The site on Prp, a ribosomal processing cysteine protease from Bacillota, poses a problem of mixed chemistry. Nonpolar side chains lie between a helix and an exposed strand, surrounded by lysine, arginine and glutamate. A binder has to cover the greasy surface while leaving those charges with partners or water.

Target sequence: MIRITVTLDENERVRELSLKGHAGYAEYGRDIVCAAVSALVETAVLGLENVAKIRIFPVKKEGYFHLVLPENEQEEKLSKASVILETTVLGLKDIARTYPAYVKFETRRKGGV

Starting nanobody (VHH): EVQLVESGGGVVQPGRSLRLSCAASGFKIYLFEMHWVRQAPGKGLEWIGNIDPVENTKYNPSLKSLVTISRDDSTNTLYLQMNSLRAEDTAIYYCARTQDDFSPEFYWGKGTLVTVSS

Predicted complex (target, then binder):
């Protein structure tokens, strides 16, 4: 199972995206669920860097991905990042809806209460 | 600011159906588990059901055949369809959002009154 965690900032905008585990839909190299998730996430990285012009440093390991937006970015860049990340999250949510045995979607909010 | 505003309540005859709406603002409803809860006069809160981000629904077993929860992500609106209404369904109906998937506390709406009466 892939566990997708979306972390929101105090303004309810996506700030972090974390993916843990493997889908287990098929064997390694043939797992279309893992491939679909990876494609969406790598596209988001490309969009953040090349469209929003935000330098990011994602952590990538086997069965783990973590992306965090920088703290001191211009509002114009953060607005573009929000569009990119919200679009990515919608795609990830749709995969989780289509493959509920293999992908779990969770939301975390920082500074809530 | 997170806000939840219910509407669609009122007086309805027994046996009829009613759809309640909950307009959400300040967040995207597709990111959160959303709930409907009601409180009949002089009673405690009764959980009706929920819908999670991937559109799985769960219902209070005592109400399961009478209610349906849905949402429209494009209008950021949660719905409760109630069928075959009875006098005991008279209550204030609240929509609620979990704070997140790691905290069980809720943000609550203002509520809408449904009165089932002849």

All structures and binding effects were predicted by computation, and none was measured. Numbering runs sequentially along each chain rather than by an antibody scheme.

In the starting model, the nanobody's CDR1 loop spanned the target's helix and sheet, CDR2 lay mainly against the helix, and CDR3 followed the strand from target Glu106 to Arg109. Each variant was compared with its parent, the best design at that point.

## Variant 1

Leu31Asn/Val54Glu, in CDR1 and CDR2, made predicted affinity fall steeply. In the parent, Leu31 had touched target Leu8 and Phe105, and Val54 had rested on target Lys93, Ala96 and Arg97. No reliable pose emerged. Polar groups may have suited these contacts poorly, but neither substitution could be blamed alone.

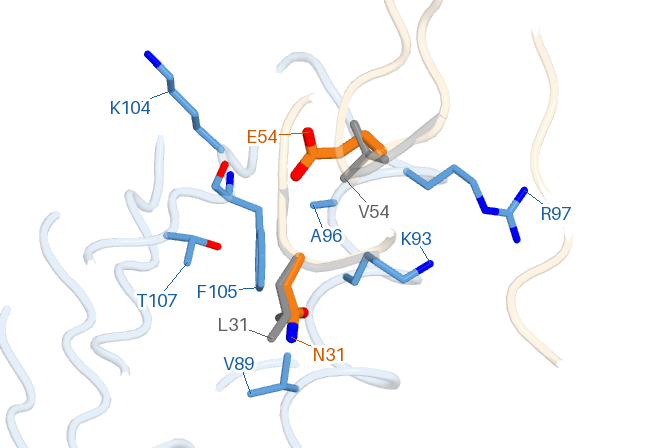
Leu31Asn/Val54Glu laid onto the parent's pose, with old side chains gray, new ones orange and target residues, including Lys93 and Phe105, blue. The close-ups each come from a single predicted structure, whose polar contacts are dashed; some don't hold up in repeat predictions, and the text doesn't count them.

## Variant 2

With Gln99Tyr in CDR3, the modelled interaction got weaker. The glutamine had only grazed target Arg109. A rigid ring may have been hard to accommodate there, although the variant's placement was too uncertain to tell.

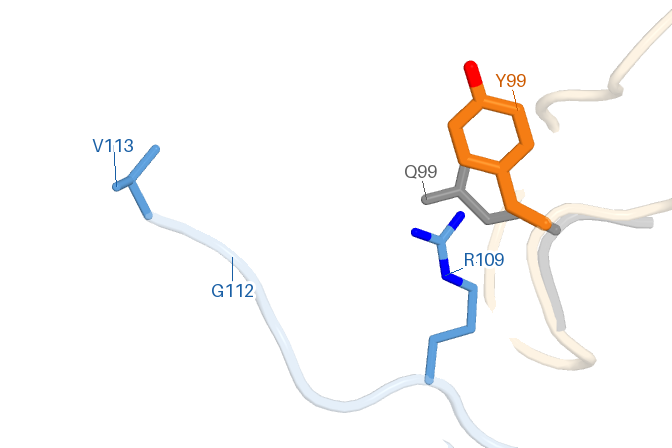
Gln99Tyr near target Arg109, Gly112 and Val113.

## Variant 3

Pro53Trp/Phe102Tyr was predicted to destabilize the complex. Pro53 in CDR2 had sat against target Phe105, and Phe102 in CDR3 along target Glu106 to Arg108. Both substitutions added bulk at occupied spots, but without a dependable model, crowding remained a guess.

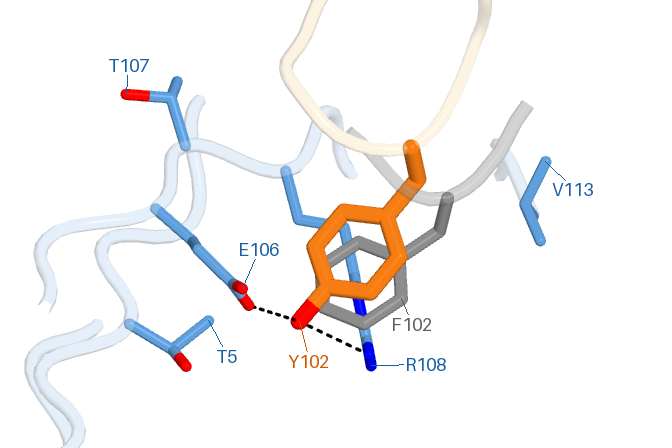
Phe102Tyr beside target Glu106, Thr107 and Arg108.

## Variant 4

Predicted affinity decreased with Gln99Leu. An amide at the fringe of target Arg109 became a branched hydrocarbon, and the binding mode was unresolved. Since leucine is close to glutamine in size, polarity or shape may have mattered here.

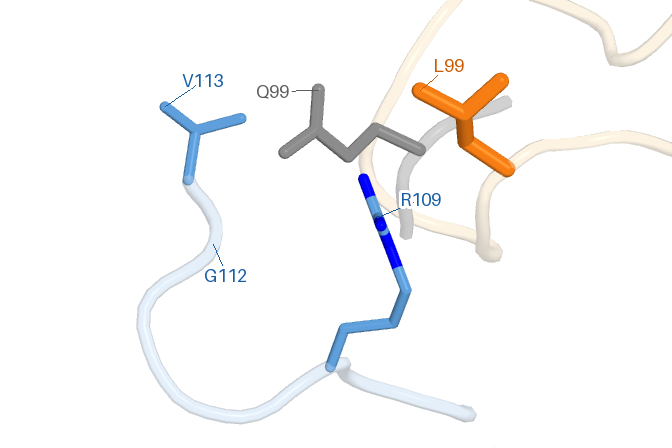
Gln99Leu near target Arg109, Gly112 and Val113.

## Variant 5

Leu31Tyr in CDR1 left predicted affinity about the same. Tyrosine kept the contact with target Leu8 and the backbone hydrogen bond to Thr107, while trading Phe105 for Val14. Binder Tyr30 gained a backbone hydrogen bond to target Lys93 but lost its packing on the helix. The changes seemed to cancel, and leucine stayed.

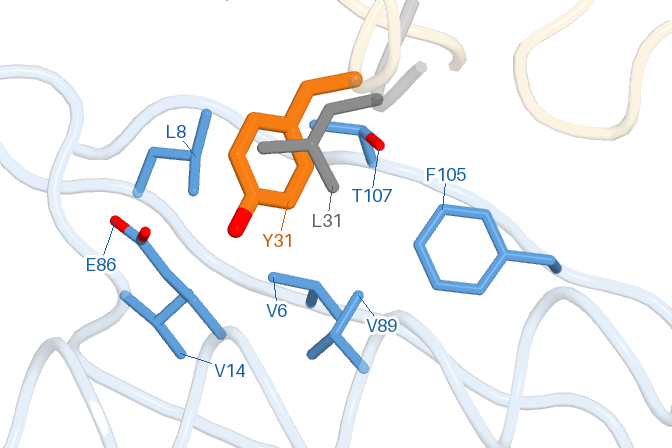
Leu31Tyr among target Leu8, Val14, Phe105 and Thr107.

## Variant 6

Arg97Tyr, in the binder's CDR3, was expected to reduce affinity greatly. The arginine had formed a salt bridge with target Glu12 while lying near the like charge of target Arg109. The variant could not be placed reliably, but the result suggested that the bridge outweighed the repulsion.

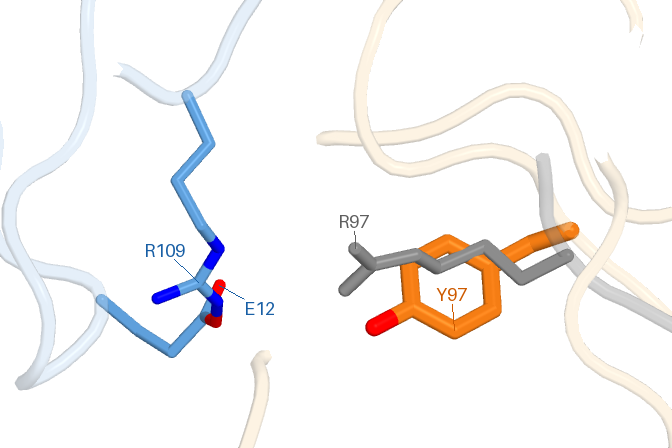
Binder Arg97Tyr with target Glu12 and Arg109.

## Variant 7

The modelled interaction got much weaker with Phe27Leu/Arg97Trp. Both binder residues had engaged target Glu12, the CDR1 ring by packing and the arginine by charge. No convincing pose remained. Loss of the salt bridge was again plausible, though Phe27Leu could have contributed.

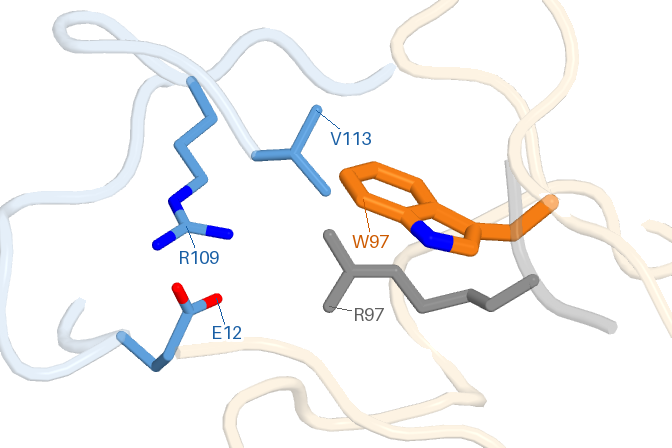
Binder Arg97Trp with target Glu12, Arg109 and Val113.

## Variant 8

Phe32Leu in CDR1 increased predicted affinity and was carried forward. Leucine touched target Leu8 and Thr107, as the ring had. Binder Gln99 gained a backbone hydrogen bond to target Arg109, although binder Leu31 lost contact with target Leu8 and Phe105. The smaller side chain may have let CDR3 settle against the strand.

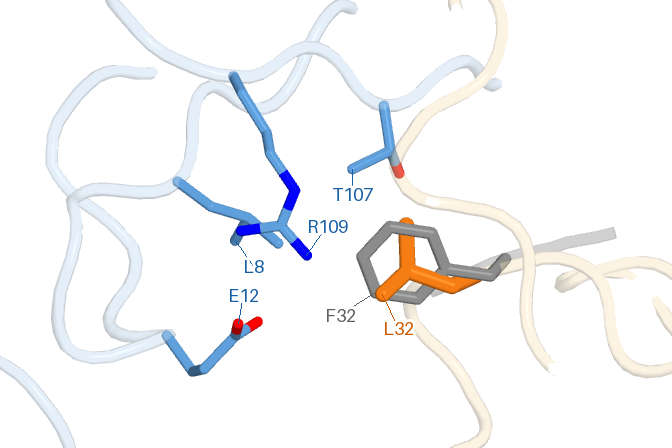
Phe32Leu against target Leu8 and Thr107.

## Variant 9

Glu33Gln, also in CDR1, was predicted to stabilize the complex, giving a new parent. Neither side chain contacted the target steadily, though binder Val54 regained a contact with target Ala96 that had lapsed in variant 8. Removing the charge may have acted indirectly; the contacts offered little explanation.

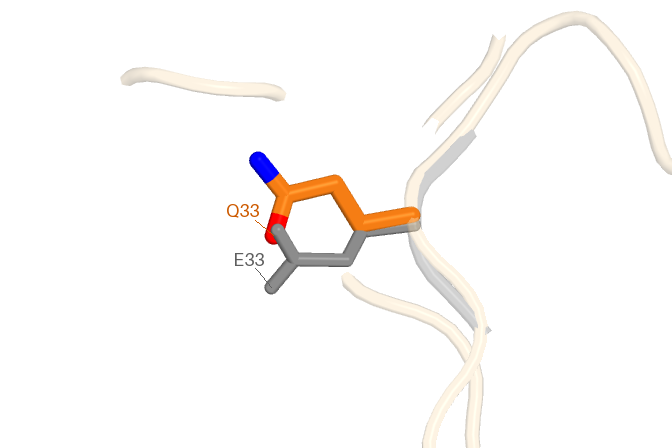
Glu33Gln, with no target residue near enough to draw.

## Variant 10

With Glu55Asp in CDR2, predicted affinity was essentially unchanged. Glutamate had formed a salt bridge with target Lys93, whereas the shorter aspartate paired with target Arg97, one helical turn along. One ion pair apparently replaced the other, and the parent was retained.

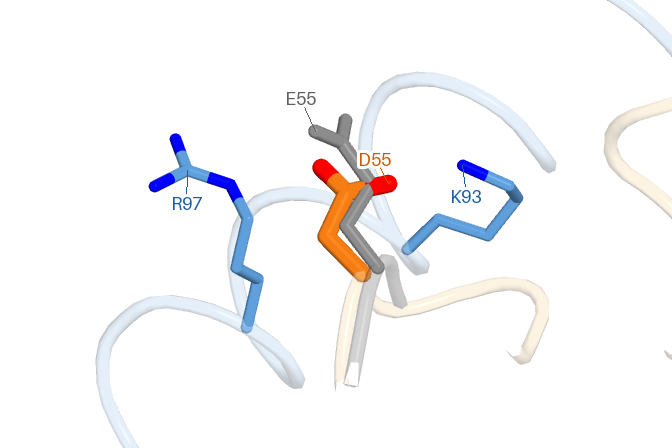
Glu55Asp beside target Lys93 and Arg97.

## Variant 11

Predicted affinity fell sharply with Phe27His in CDR1. Histidine still lay against target Glu12, but binder Gln99 lost its backbone hydrogen bond to target Arg109. The smaller, more polar ring may have supported the surrounding loops less well.

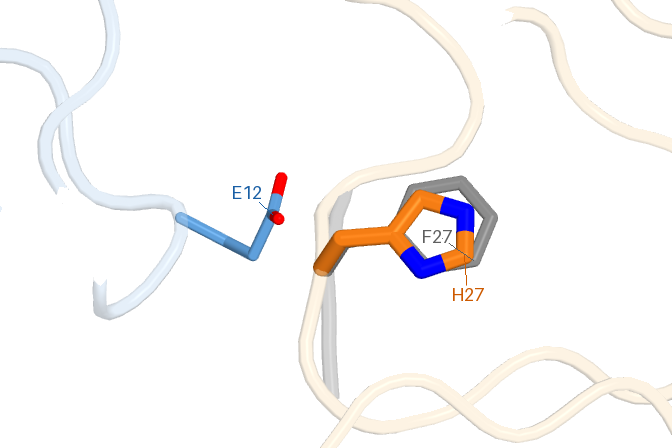
Phe27His against target Glu12.

## Variant 12

Tyr30Phe/Thr57Ile made the modelled interaction stronger, and both substitutions entered the parent. In CDR1, Tyr30 had touched target Leu90 and Lys93; phenylalanine also reached Glu86 and Val89, while binder Leu31 picked up target Val14. Shedding the hydroxyl plausibly suited this partly nonpolar helix face. Position 57 in CDR2 had no steady target contact before or after, but the two effects were not separated.

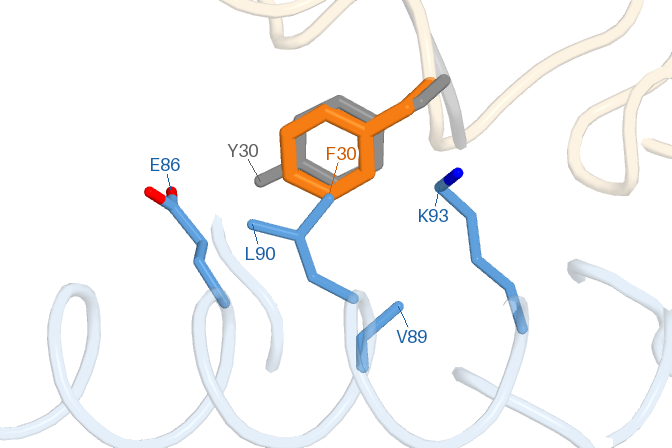
Tyr30Phe against target Glu86, Val89, Leu90 and Lys93.

## Variant 13

Gln99Gly was predicted to destabilize the complex severely. The backbone hydrogen bond to target Arg109 gave way to a glancing contact, and binder Asp101 came off target Glu106. Glycine's flexibility may have loosened CDR3 along the strand.

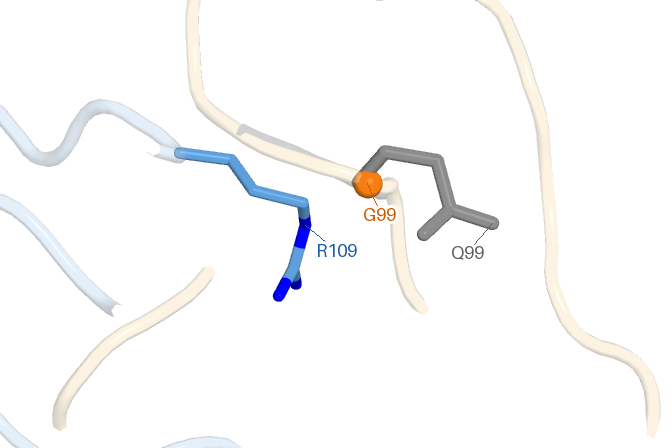
Gln99Gly beside target Arg109.

## Variant 14

Phe30Gln/Asp100Thr brought a large decrease in predicted affinity. Binder Phe30 had covered the helix, while Asp100 in CDR3 had lain against target Arg108 and hydrogen-bonded to the backbone of Arg109. No trustworthy pose resulted. Losing either the ring or the carboxylate could have been responsible.

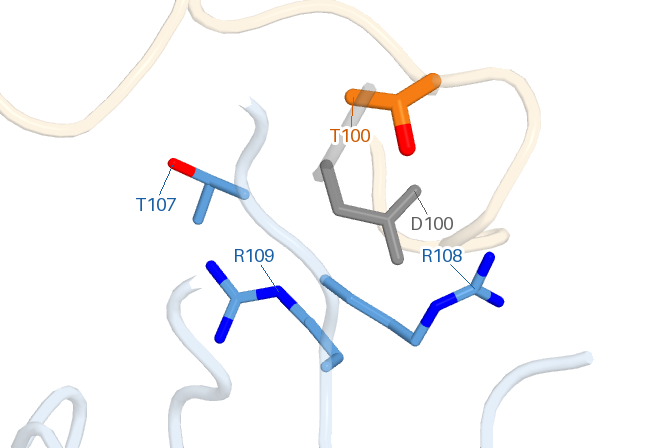
Asp100Thr laid onto the parent's pose, near target Thr107, Arg108 and Arg109.

## Variant 15

With Val54Arg in CDR2, the modelled interaction got far weaker. Valine had nestled among target Lys93, Arg97 and Phe105. A long cation there would probably meet both crowding and repulsion, though the variant gave no firm geometry to confirm this.

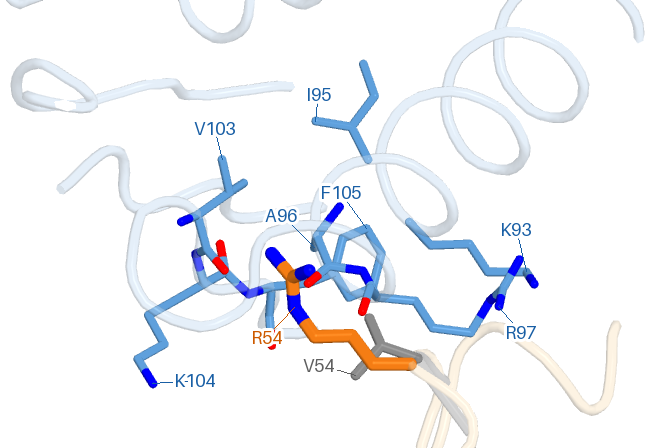
Val54Arg laid onto the parent's pose, among target Lys93, Arg97 and Phe105.

## Variant 16

Val54Asp/Gln99Glu was expected to reduce affinity substantially. It put acids in place of the valine beside target Phe105 and the glutamine beside target Arg109, and the pose became uncertain. Despite the basic neighbors, stripping water from a carboxylate may have cost too much at either position.

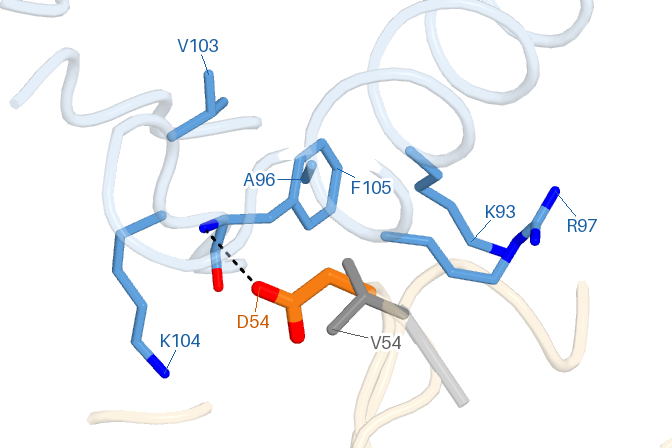
Val54Asp among target Lys93, Arg97 and Phe105.

## Variant 17

Gln99Phe caused a large fall in predicted affinity. The ring reached target Leu8 and Thr107 to Arg109, but the backbone hydrogen bond to Arg109 disappeared. Binder Asp100 shifted its hydrogen bonding from target Arg109 to Thr107, and binder Leu32 lost target Leu8. The added packing apparently displaced more useful interactions.

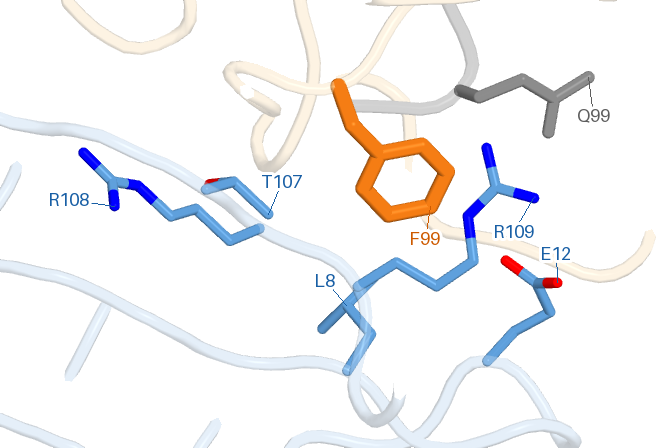
Gln99Phe among target Leu8, Thr107, Arg108 and Arg109.

## Variant 18

Phe27His, now on the parent carrying Phe30 and Ile57, again decreased predicted affinity greatly. Contact with target Glu12 persisted, and binder Leu31 even gained target Val89. The contacts did not explain the drop, which suggested that the hydrogen bond lost in variant 11 had not been the whole cause.

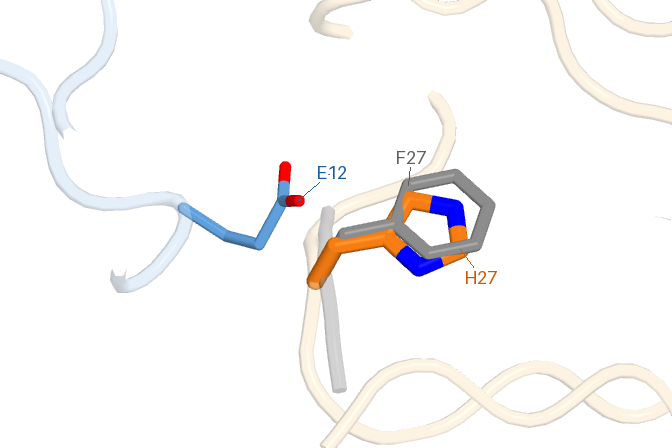
Phe27His next to target Glu12.

## Variant 19

When Gln99Tyr was repeated on the current parent, the modelled interaction got much weaker. Tyrosine hydrogen-bonded to target Glu12 and leaned on Arg109, but gave up the backbone hydrogen bond there. Binder Phe30 lost target Val89, and binder Asp100 lost target Arg108. The new bond evidently did not repay the wider disturbance.

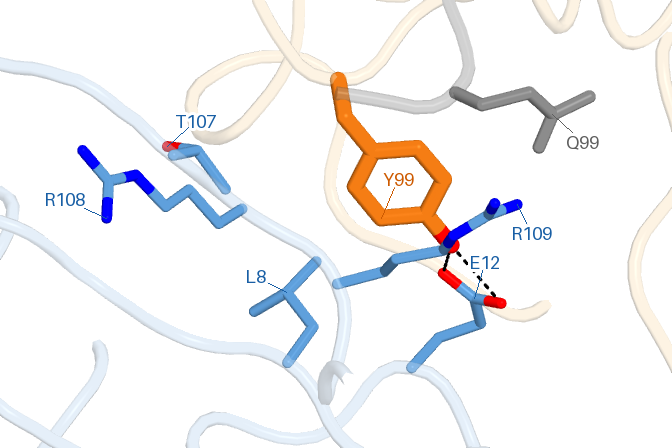
Gln99Tyr near target Glu12, Arg108 and Arg109.

## What this target wants

The best design was variant 12, carrying Tyr30Phe/Phe32Leu/Glu33Gln/Thr57Ile. Its interface was modelled with confidence, and its predicted affinity was far above that of the start.

Final sequence: EVQLVESGGGVVQPGRSLRLSCAASGFKIFLLQMHWVRQAPGKGLEWIGNIDPVENIKYNPSLKSLVTISRDDSTNTLYLQMNSLRAEDTAIYYCARTQDDFSPEFYWGKGTLVTVSS

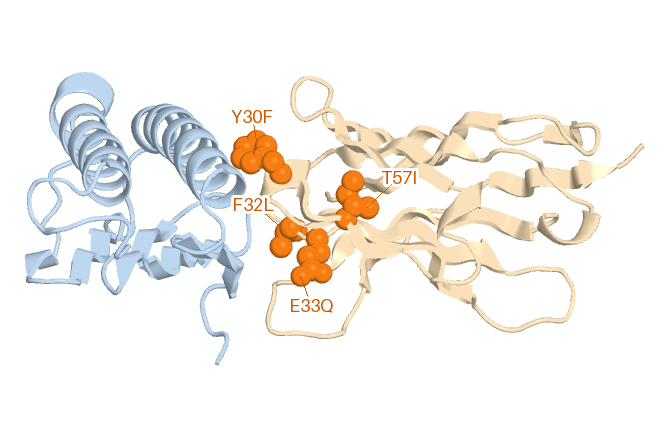
The final complex, with the target pale blue, the binder pale orange and side chains that differ from the start as orange spheres.

The predictions favored nonpolar side chains of fitting size across the helix and sheet: binder Phe30 against target Val89 and Leu90, Leu32 against target Leu8 and Thr107, and compact Val54 beside target Phe105. Binder position 31 accepted leucine or tyrosine, and position 55 either acid. Away from direct contact, neutral Gln33 was preferred to glutamate. Phe30 and Ile57 were supported only as a pair.

At target Glu12, the models favored binder Phe27 and the salt-bridging binder Arg97. Along the strand, binder Gln99, Asp100 and Asp101 supplied hydrogen bonds involving the backbone, and glutamine at 99 outperformed every replacement tried.

The predictions argued against histidine at binder position 27, an aromatic ring at 97, a charge at 54, and extra packing at 99 that came at the expense of the hydrogen bonds to target Arg109.